Client: My target is a histidine phosphatase family protein from Chloroflexota: MGHPAAPGKEPHRWPAHLGEFYAHGSTHHLRIVTQTLLYLTTHAHTQAERSTGSAHWRLSMQGERQAEILAQQSFWAQVNRIILSSEPKTHLTVAPLLALRPLPVTVDARFDELIRPGWVEQYDEQVAQAFANPEEPAGDWEPARAALDRIVAGVADFCTRFAGQTLALVGHGLTLSLYRAHLLGQSHVVMDDWRRLSFAAVALVDPVAGRFLHDFQAVAGALPRGAAPPDLKK

My starting binder is a nanobody: QLQLVESGGGLVQAGGSMRLSCAASRNIGNSLVGWHRQAPGKQRELVAKILYDVTYYADSVKGRFTISRDNTKNTVYLQMNSLKVEDTAVYYCAAFDFDDSEQYWGQGTQVTVSS

The two are predicted to dock like this:
Amino acid sequence: MGHPAAPGKEPHRWPAHLGEFYAHGSTHHLRIVTQTLLYLTTHAHTQAERSTGSAHWRLSMQGERQAEILAQQSFWAQVNRIILSSEPKTHLTVAPLLALRPLPVTVDARFDELIRPGWVEQYDEQVAQAFANPEEPAGDWEPARAALDRIVAGVADFCTRFAGQTLALVGHGLTLSLYRAHLLGQSHVVMDDWRRLSFAAVALVDPVAGRFLHDFQAVAGALPRGAAPPDLKK
Amino acid sequence: QLQLVESGGGLVQAGGSMRLSCAASRNIGNSLVGWHRQAPGKQRELVAKILYDVTYYADSVKGRFTISRDNTKNTVYLQMNSLKVEDTAVYYCAAFDFDDSEQYWGQGTQVTVSS
């Protein structure tokens, strides 16, 4: 048994925030159980710059506001560890929180966005290509399958290392769309699901069971990804 | 390994100004760097932080203190204006380095504000 939680949704691993229990009408056998929980958070809105790679972009003014709103969310009180990608936008997204609350942070490049060299004039069309043919590069991009595989491996690793804890991963629109589709048993990302995935949106996952407890929901002031000019949606 | 050395503390009268420096032993361009303070008998508290060009301040110091950085000198500064007696504390530089996922602390510098 190398995995702390077996496939098949072992019932003894309940979320830590569900450790509170109700006494009214209840039995004397109420249990508090610890369960690995994973919050997924998309980074806040960025300011696209043609002269730099998207991996180096900073938050827009709107994104800075989103990051401040995100820092006020009550779920952070339940979080034991934050996991970030190596990209500055994920660090900037949680920096207001870290100014208010000391939490352990781990940076892991496996959670970086799908690798996308260069500027792409028809960004939405290239995204559609990447999602439709996940085993193949779309132009110079990392294959979507490769990006998904590293996210899945990273989540499995952290869930093993920090079993029974509540983790918060701050990630990226393309990779978190791939991970979401994976958890839902979809063979491909539905394009509209990616378009509707807001910046600074939060979801809750039972990563052992491989299912959403709550799907992505934008914090106030969020911006969806659809219908923007290429590379302004990152 | 990152070392942080604070300087610039000392005695100042209320209403005065003072500038603290935090010199890092290596590049801190990918670090969340800031200042905490601890008054005698109190818990250490956040004062200000900077990440890249974005700044964050405790409510008690907003409008009076300014944090800044000079990456060519691997140094972060805290400009403290309109100082109050309650600003008296040991001020510590701290950095979280995103490249190695480690938190680092300086040894502290005393700031004393006299009435």

Where do they meet?

Consultant: Every structure and outcome here is computationally predicted; none is measured. Numbering runs sequentially along each chain, without an antibody scheme. The site spans a helical stretch of the target, from P88 to A99, the strand residues L84, V105 and V107, and the loop residue R58.

The binder's CDR2 covers the helical part through K49, L51, Y52, V54 and Y56, helped by L32 in CDR1 and L46 in the framework. Its CDR3 meets the strands through F96, F98 and S101.

Client: Taking that as the parent sequence, what does F96I+F98P+S101T do?

Consultant: In CDR3, F96 rests on target V105, F98 lies against target L84, H91 and V107, and S101 hydrogen-bonds to the V107 backbone. The modelled interaction gets much weaker, and no reliable pose emerges. Losing both rings probably leaves hydrophobic surface uncovered, and proline may distort the loop.

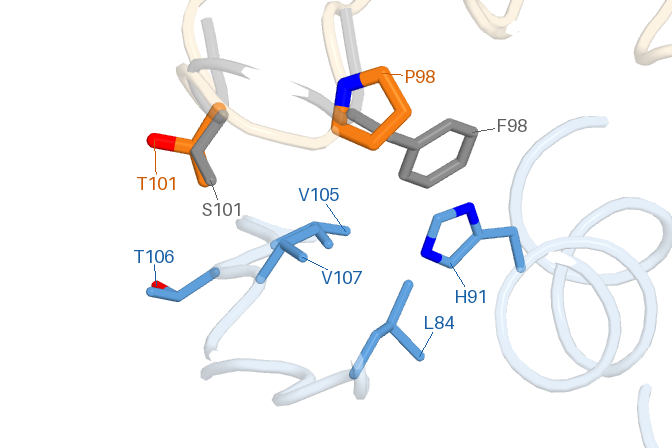
F98P+S101T overlaid on the parent pose by target L84, H91 and V107, with old side chains gray, new ones orange and target residues blue. Dashes in these pictures mark polar contacts in a single prediction; the text follows the consensus of the predictions, so the two can differ.

Client: What about L51M+Y52N+F98W?

Consultant: L51 touches target H91 and L92. Y52 meets target R58, P88 and L92 and hydrogen-bonds to H91, which binder F98 also touches. This variant has a far weaker modelled interaction and no dependable placement. Asparagine may be too short to stand in for tyrosine, and tryptophan too bulky for its space.

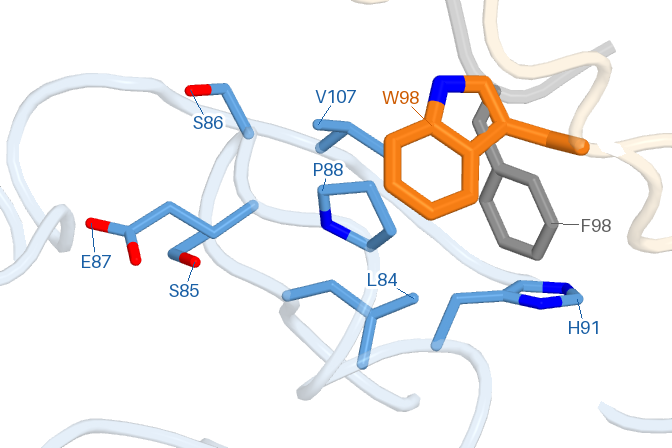
F98W among target L84, P88, H91 and V107.

Client: And D99S+E102K+Q103L?

Consultant: None of these CDR3 residues has a steady target contact. The modelled interaction becomes much weaker, leaving the pose uncertain. Direct contacts don't explain this; altered loop shape or charge might.

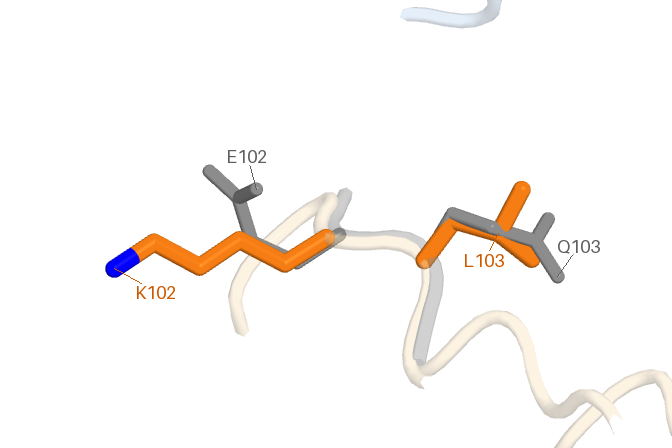
E102K+Q103L overlaid on the parent pose, with no target residue close enough to draw.

Client: How does Y56G+F98M fare?

Consultant: Y56 covers target A95 and P96, while F98 spans target L84, H91 and V107. The modelled interaction gets weaker, and new contacts can't be assigned. Glycine removes a side chain and methionine swaps a flat ring for a flexible chain, so both patches plausibly lose packing.

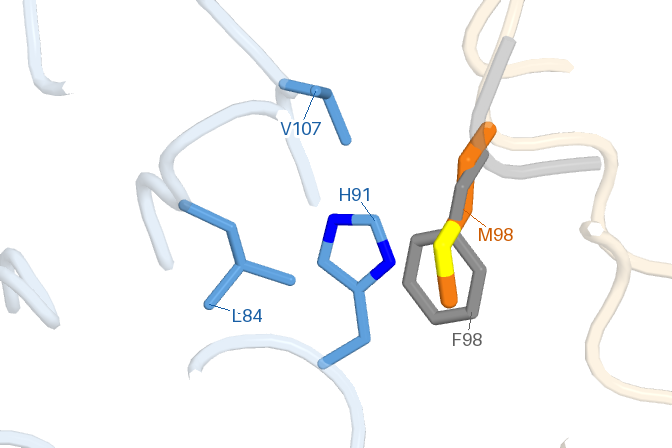
F98M overlaid on the parent pose beside target L84, H91 and V107.

Client: What happens with L51F+Y52H+Y56F?

Consultant: These CDR2 residues line the target's helical stretch: L51 at H91 and L92, Y52 around P88 and H91, and Y56 at A95 and P96. The result is a far weaker modelled interaction, without a trustworthy pose. All the new side chains are aromatic, which suggests that rings alone aren't enough, and that shape or hydroxyl groups matter.

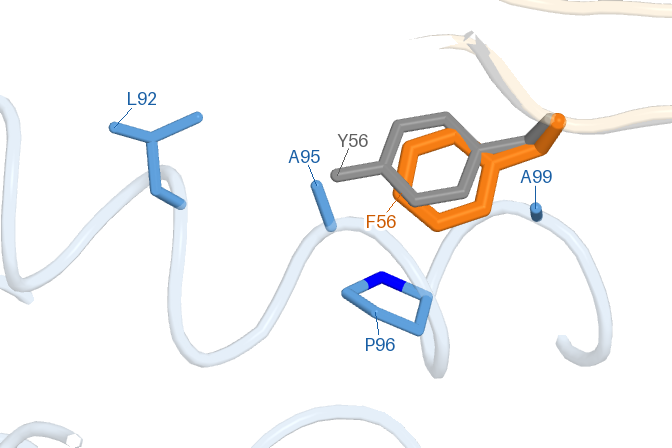
Y56F overlaid on the parent pose near target L92, A95, P96 and A99.

Client: What about K49V+L51Y+F96L?

Consultant: K49 hydrogen-bonds to the backbone of target L98 and touches A99. L51 sits on target H91 and L92, and F96 on target V105. The modelled interaction gets stronger, and this variant becomes the parent sequence.

V49 gives up the hydrogen bond but still touches target A99, and L96 keeps target V105. Y51 retains leucine's contacts and hydrogen-bonds to target H91, while Y52 stops doing so. Binder L32 also reaches target A95, and binder D53 forms a salt bridge with target R58. Compact aliphatic side chains may suit the small, nonpolar A99 and V105, though no single replacement can take the credit.

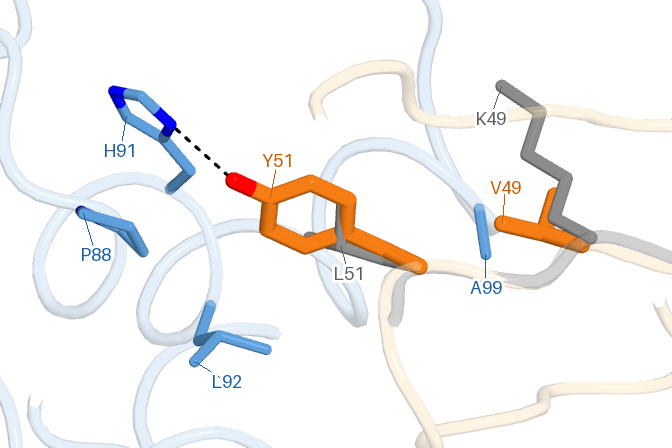
K49V+L51Y by target P88, H91, L92 and A99, with the old binder overlaid on the new pose.

Client: From there, what does Y56M+F98Q+Y104H do?

Consultant: Y56 now covers target A95, P96 and A99, and F98 touches target L84, H91, V105 and V107. Y104 in CDR3 has no regular partner. The modelled interaction weakens sharply, and the binder has no clear placement. Polar glutamine is probably a poor match for that largely hydrophobic patch.

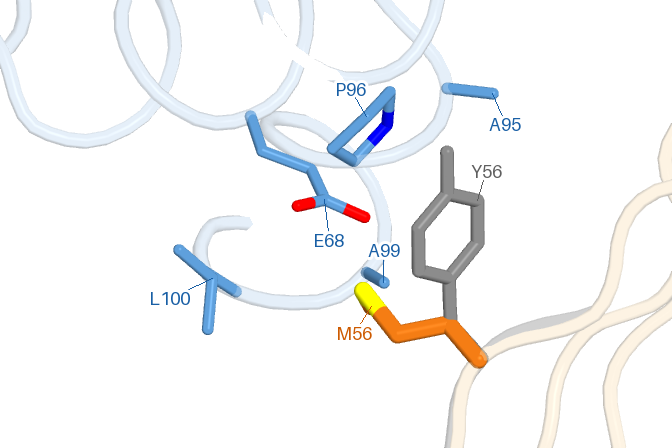
Y56M overlaid on the parent pose near target E68, A95, P96 and A99.

Client: And L96Y+E102L+Q103Y?

Consultant: L96 leans on target V105, whereas E102 and Q103 make no lasting contact. Here the modelled interaction is much weaker, with the pose unresolved. Phenylalanine fits at 96 in the starting design, so a ring alone is an unlikely cause. The added hydroxyl or a more hydrophobic CDR3 could be responsible.

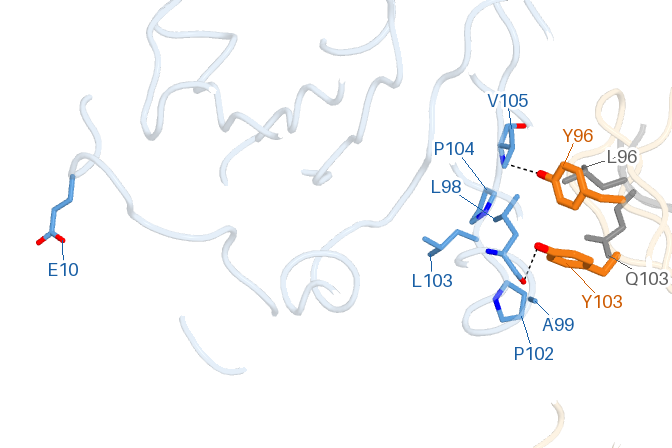
L96Y+Q103Y near target L98, A99, P104 and V105.

Client: How about Y52D+F98T?

Consultant: Y52 lies against target R58 and P88, and F98 sits between target H91 and the strands. A much weaker modelled interaction follows, with no credible pose. Aspartate could in principle pair with R58, but both short replacements probably sacrifice too much packing surface.

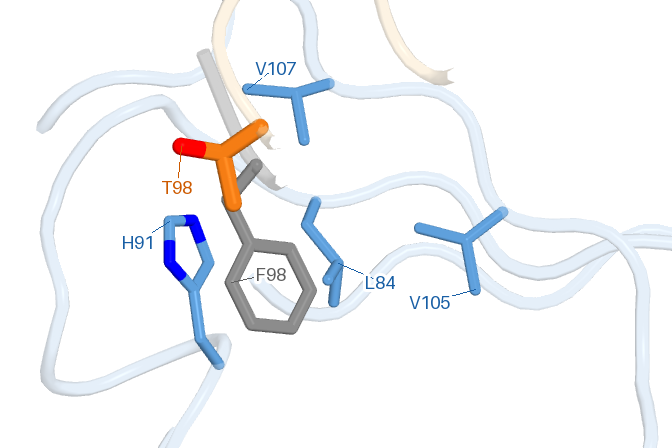
F98T overlaid on the parent pose beside target L84, H91, V105 and V107.

Client: What comes of Y51I+Y56K+F98S?

Consultant: Y51 hydrogen-bonds to target H91 and touches L92, Y56 covers the patch around target P96, and F98 the one around target L84. The modelled interaction gets far weaker, and the new contacts are uncertain. Removing these rings likely strips packing from helix and strands together.

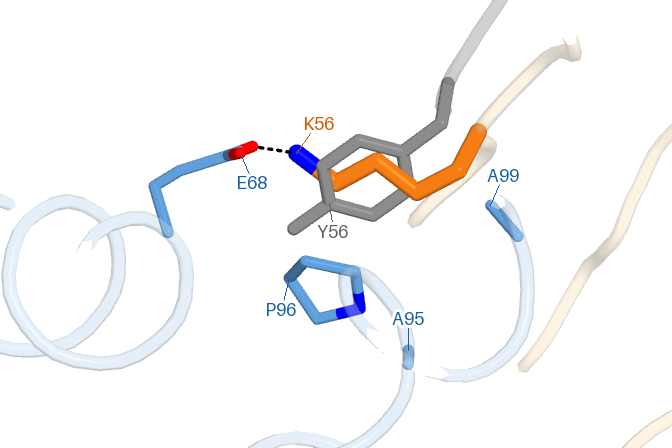
Y56K near target E68, A95, P96 and A99.

Client: And F98Y+S101D+Y104F?

Consultant: F98 nestles against target L84, H91, V105 and V107, S101 bonds to the V107 backbone, and Y104 has no steady contact. This variant greatly weakens the modelled interaction and yields no settled pose. Burying tyrosine's hydroxyl may be costly, and charged aspartate cannot donate a side-chain hydrogen bond as serine can.

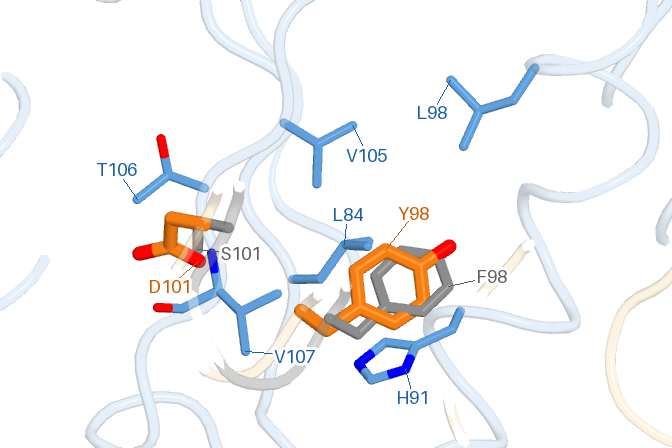
F98Y+S101D overlaid on the parent pose by target L84, H91, V105 and V107.

Client: What does Y56G+S101Y do?

Consultant: Y56 rests on target A95, P96 and A99, and S101 holds the target strand at V107. The modelled interaction comes out much weaker, with no reliable arrangement. Glycine presumably uncovers the helix, while tyrosine may crowd the strand.

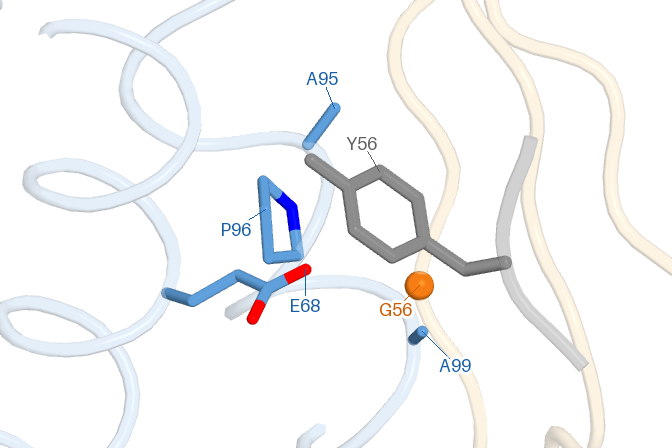
Y56G near target E68, A95, P96 and A99.

Client: What about L32W+Y52L+E102D?

Consultant: L32 in CDR1 touches target A95 and L98, Y52 touches target R58 and P88, and E102 has no consistent partner. The modelled interaction is far weaker. The binder shifts: W32 meets target L98 and A99, L52 meets target R58 and L92, and D102 stays unengaged. Binder V49 loses target A99, suggesting that bulky tryptophan displaces it.

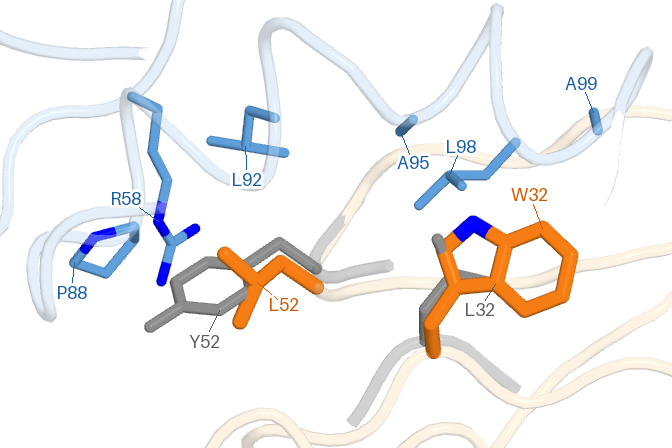
L32W+Y52L among target R58, P88, L92, A95, L98 and A99.

Client: How does N30S+S101G+Q103E fare?

Consultant: N30 in CDR1 only grazes target H91, S101 bonds to the backbone of target V107, and Q103 lacks a stable contact. The modelled interaction weakens greatly, leaving no dependable pose. Glycine removes serine's hydroxyl and may loosen CDR3, although the other replacements could contribute.

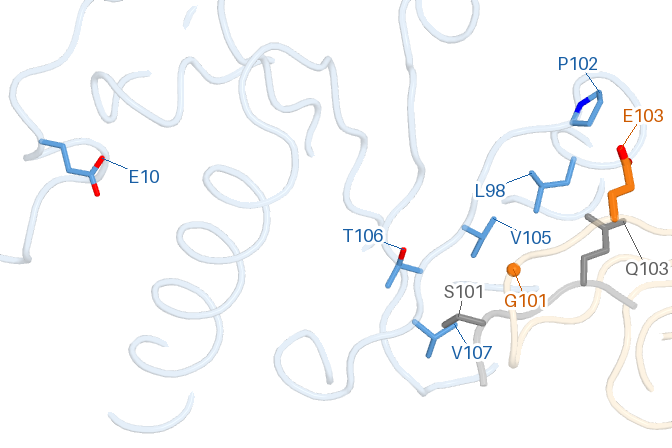
S101G+Q103E near target V105, T106 and V107.

Client: And Y51L+Q103K?

Consultant: Y51 lies on target H91 and L92 and hydrogen-bonds to H91; Q103 has no steady partner. The modelled interaction gets stronger, making this the parent sequence.

The restored L51 touches the same target residues, Y52 regains its hydrogen bond to target H91, and binder D53 loses its salt bridge to target R58. K103 makes no steady contact. Leucine may let Y52 sit more favorably, or lysine may act through charge or loop shape; the contacts don't settle which.

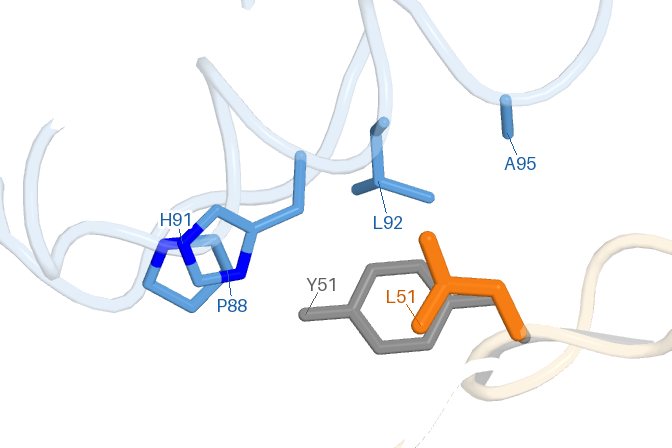
Y51L beside target P88, H91, L92 and A95.

Client: Which design is best overall?

Consultant: That one, which carries K49V+F96L+Q103K relative to the start. Its modelled interaction is much stronger than the starting design's, and its interface is predicted with confidence. The sequence is: QLQLVESGGGLVQAGGSMRLSCAASRNIGNSLVGWHRQAPGKQRELVAVILYDVTYYADSVKGRFTISRDNTKNTVYLQMNSLKVEDTAVYYCAALDFDDSEKYWGQGTQVTVSS

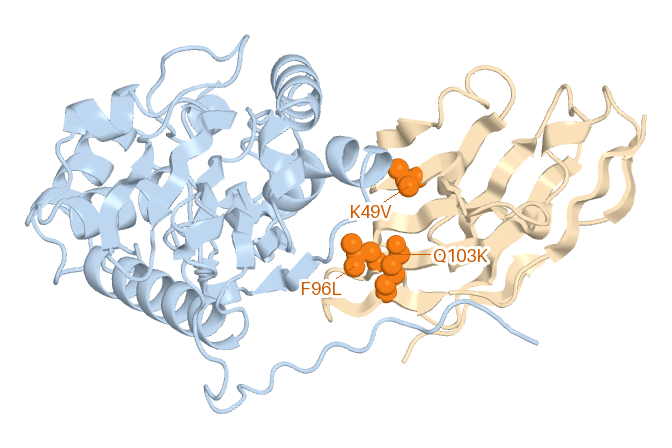
The whole final complex, with the target pale blue, the binder pale orange and the K49V+F96L+Q103K side chains as orange spheres.

Client: So what does this target want from a binder?

Consultant: The predictions favor closely fitted hydrophobic packing across helix and strands, supported by well-placed hydrogen bonds. On the helical side, that means aliphatic side chains: binder L32 on target A95 and L98, binder L46 on target A99, and binder L51 and V54 around target L92. Tyrosine is favored at binder 52, where it packs and hydrogen-bonds to target H91, and at 56, over target A95 and P96. Both improved designs keep a tyrosine bonded to H91, whereas the salt bridge to target R58 appears dispensable.

On the strand side, the predictions favor binder L96 against target V105, phenylalanine at 98 in the patch formed by target L84, H91, V105 and V107, and a small serine at 101 that touches target T106 and bonds to the V107 backbone. Binder V49, L96 and K103 are best kept as a set, since none is tested alone.

The predictions argue against extra bulk at binder 32, wholesale changes to CDR3 even where it makes no steady contact, and replacing Y52, Y56, F98 or S101. Every variant altering one of those four residues has a weaker modelled interaction, even with conservative replacements, though each carries other changes that may share the blame.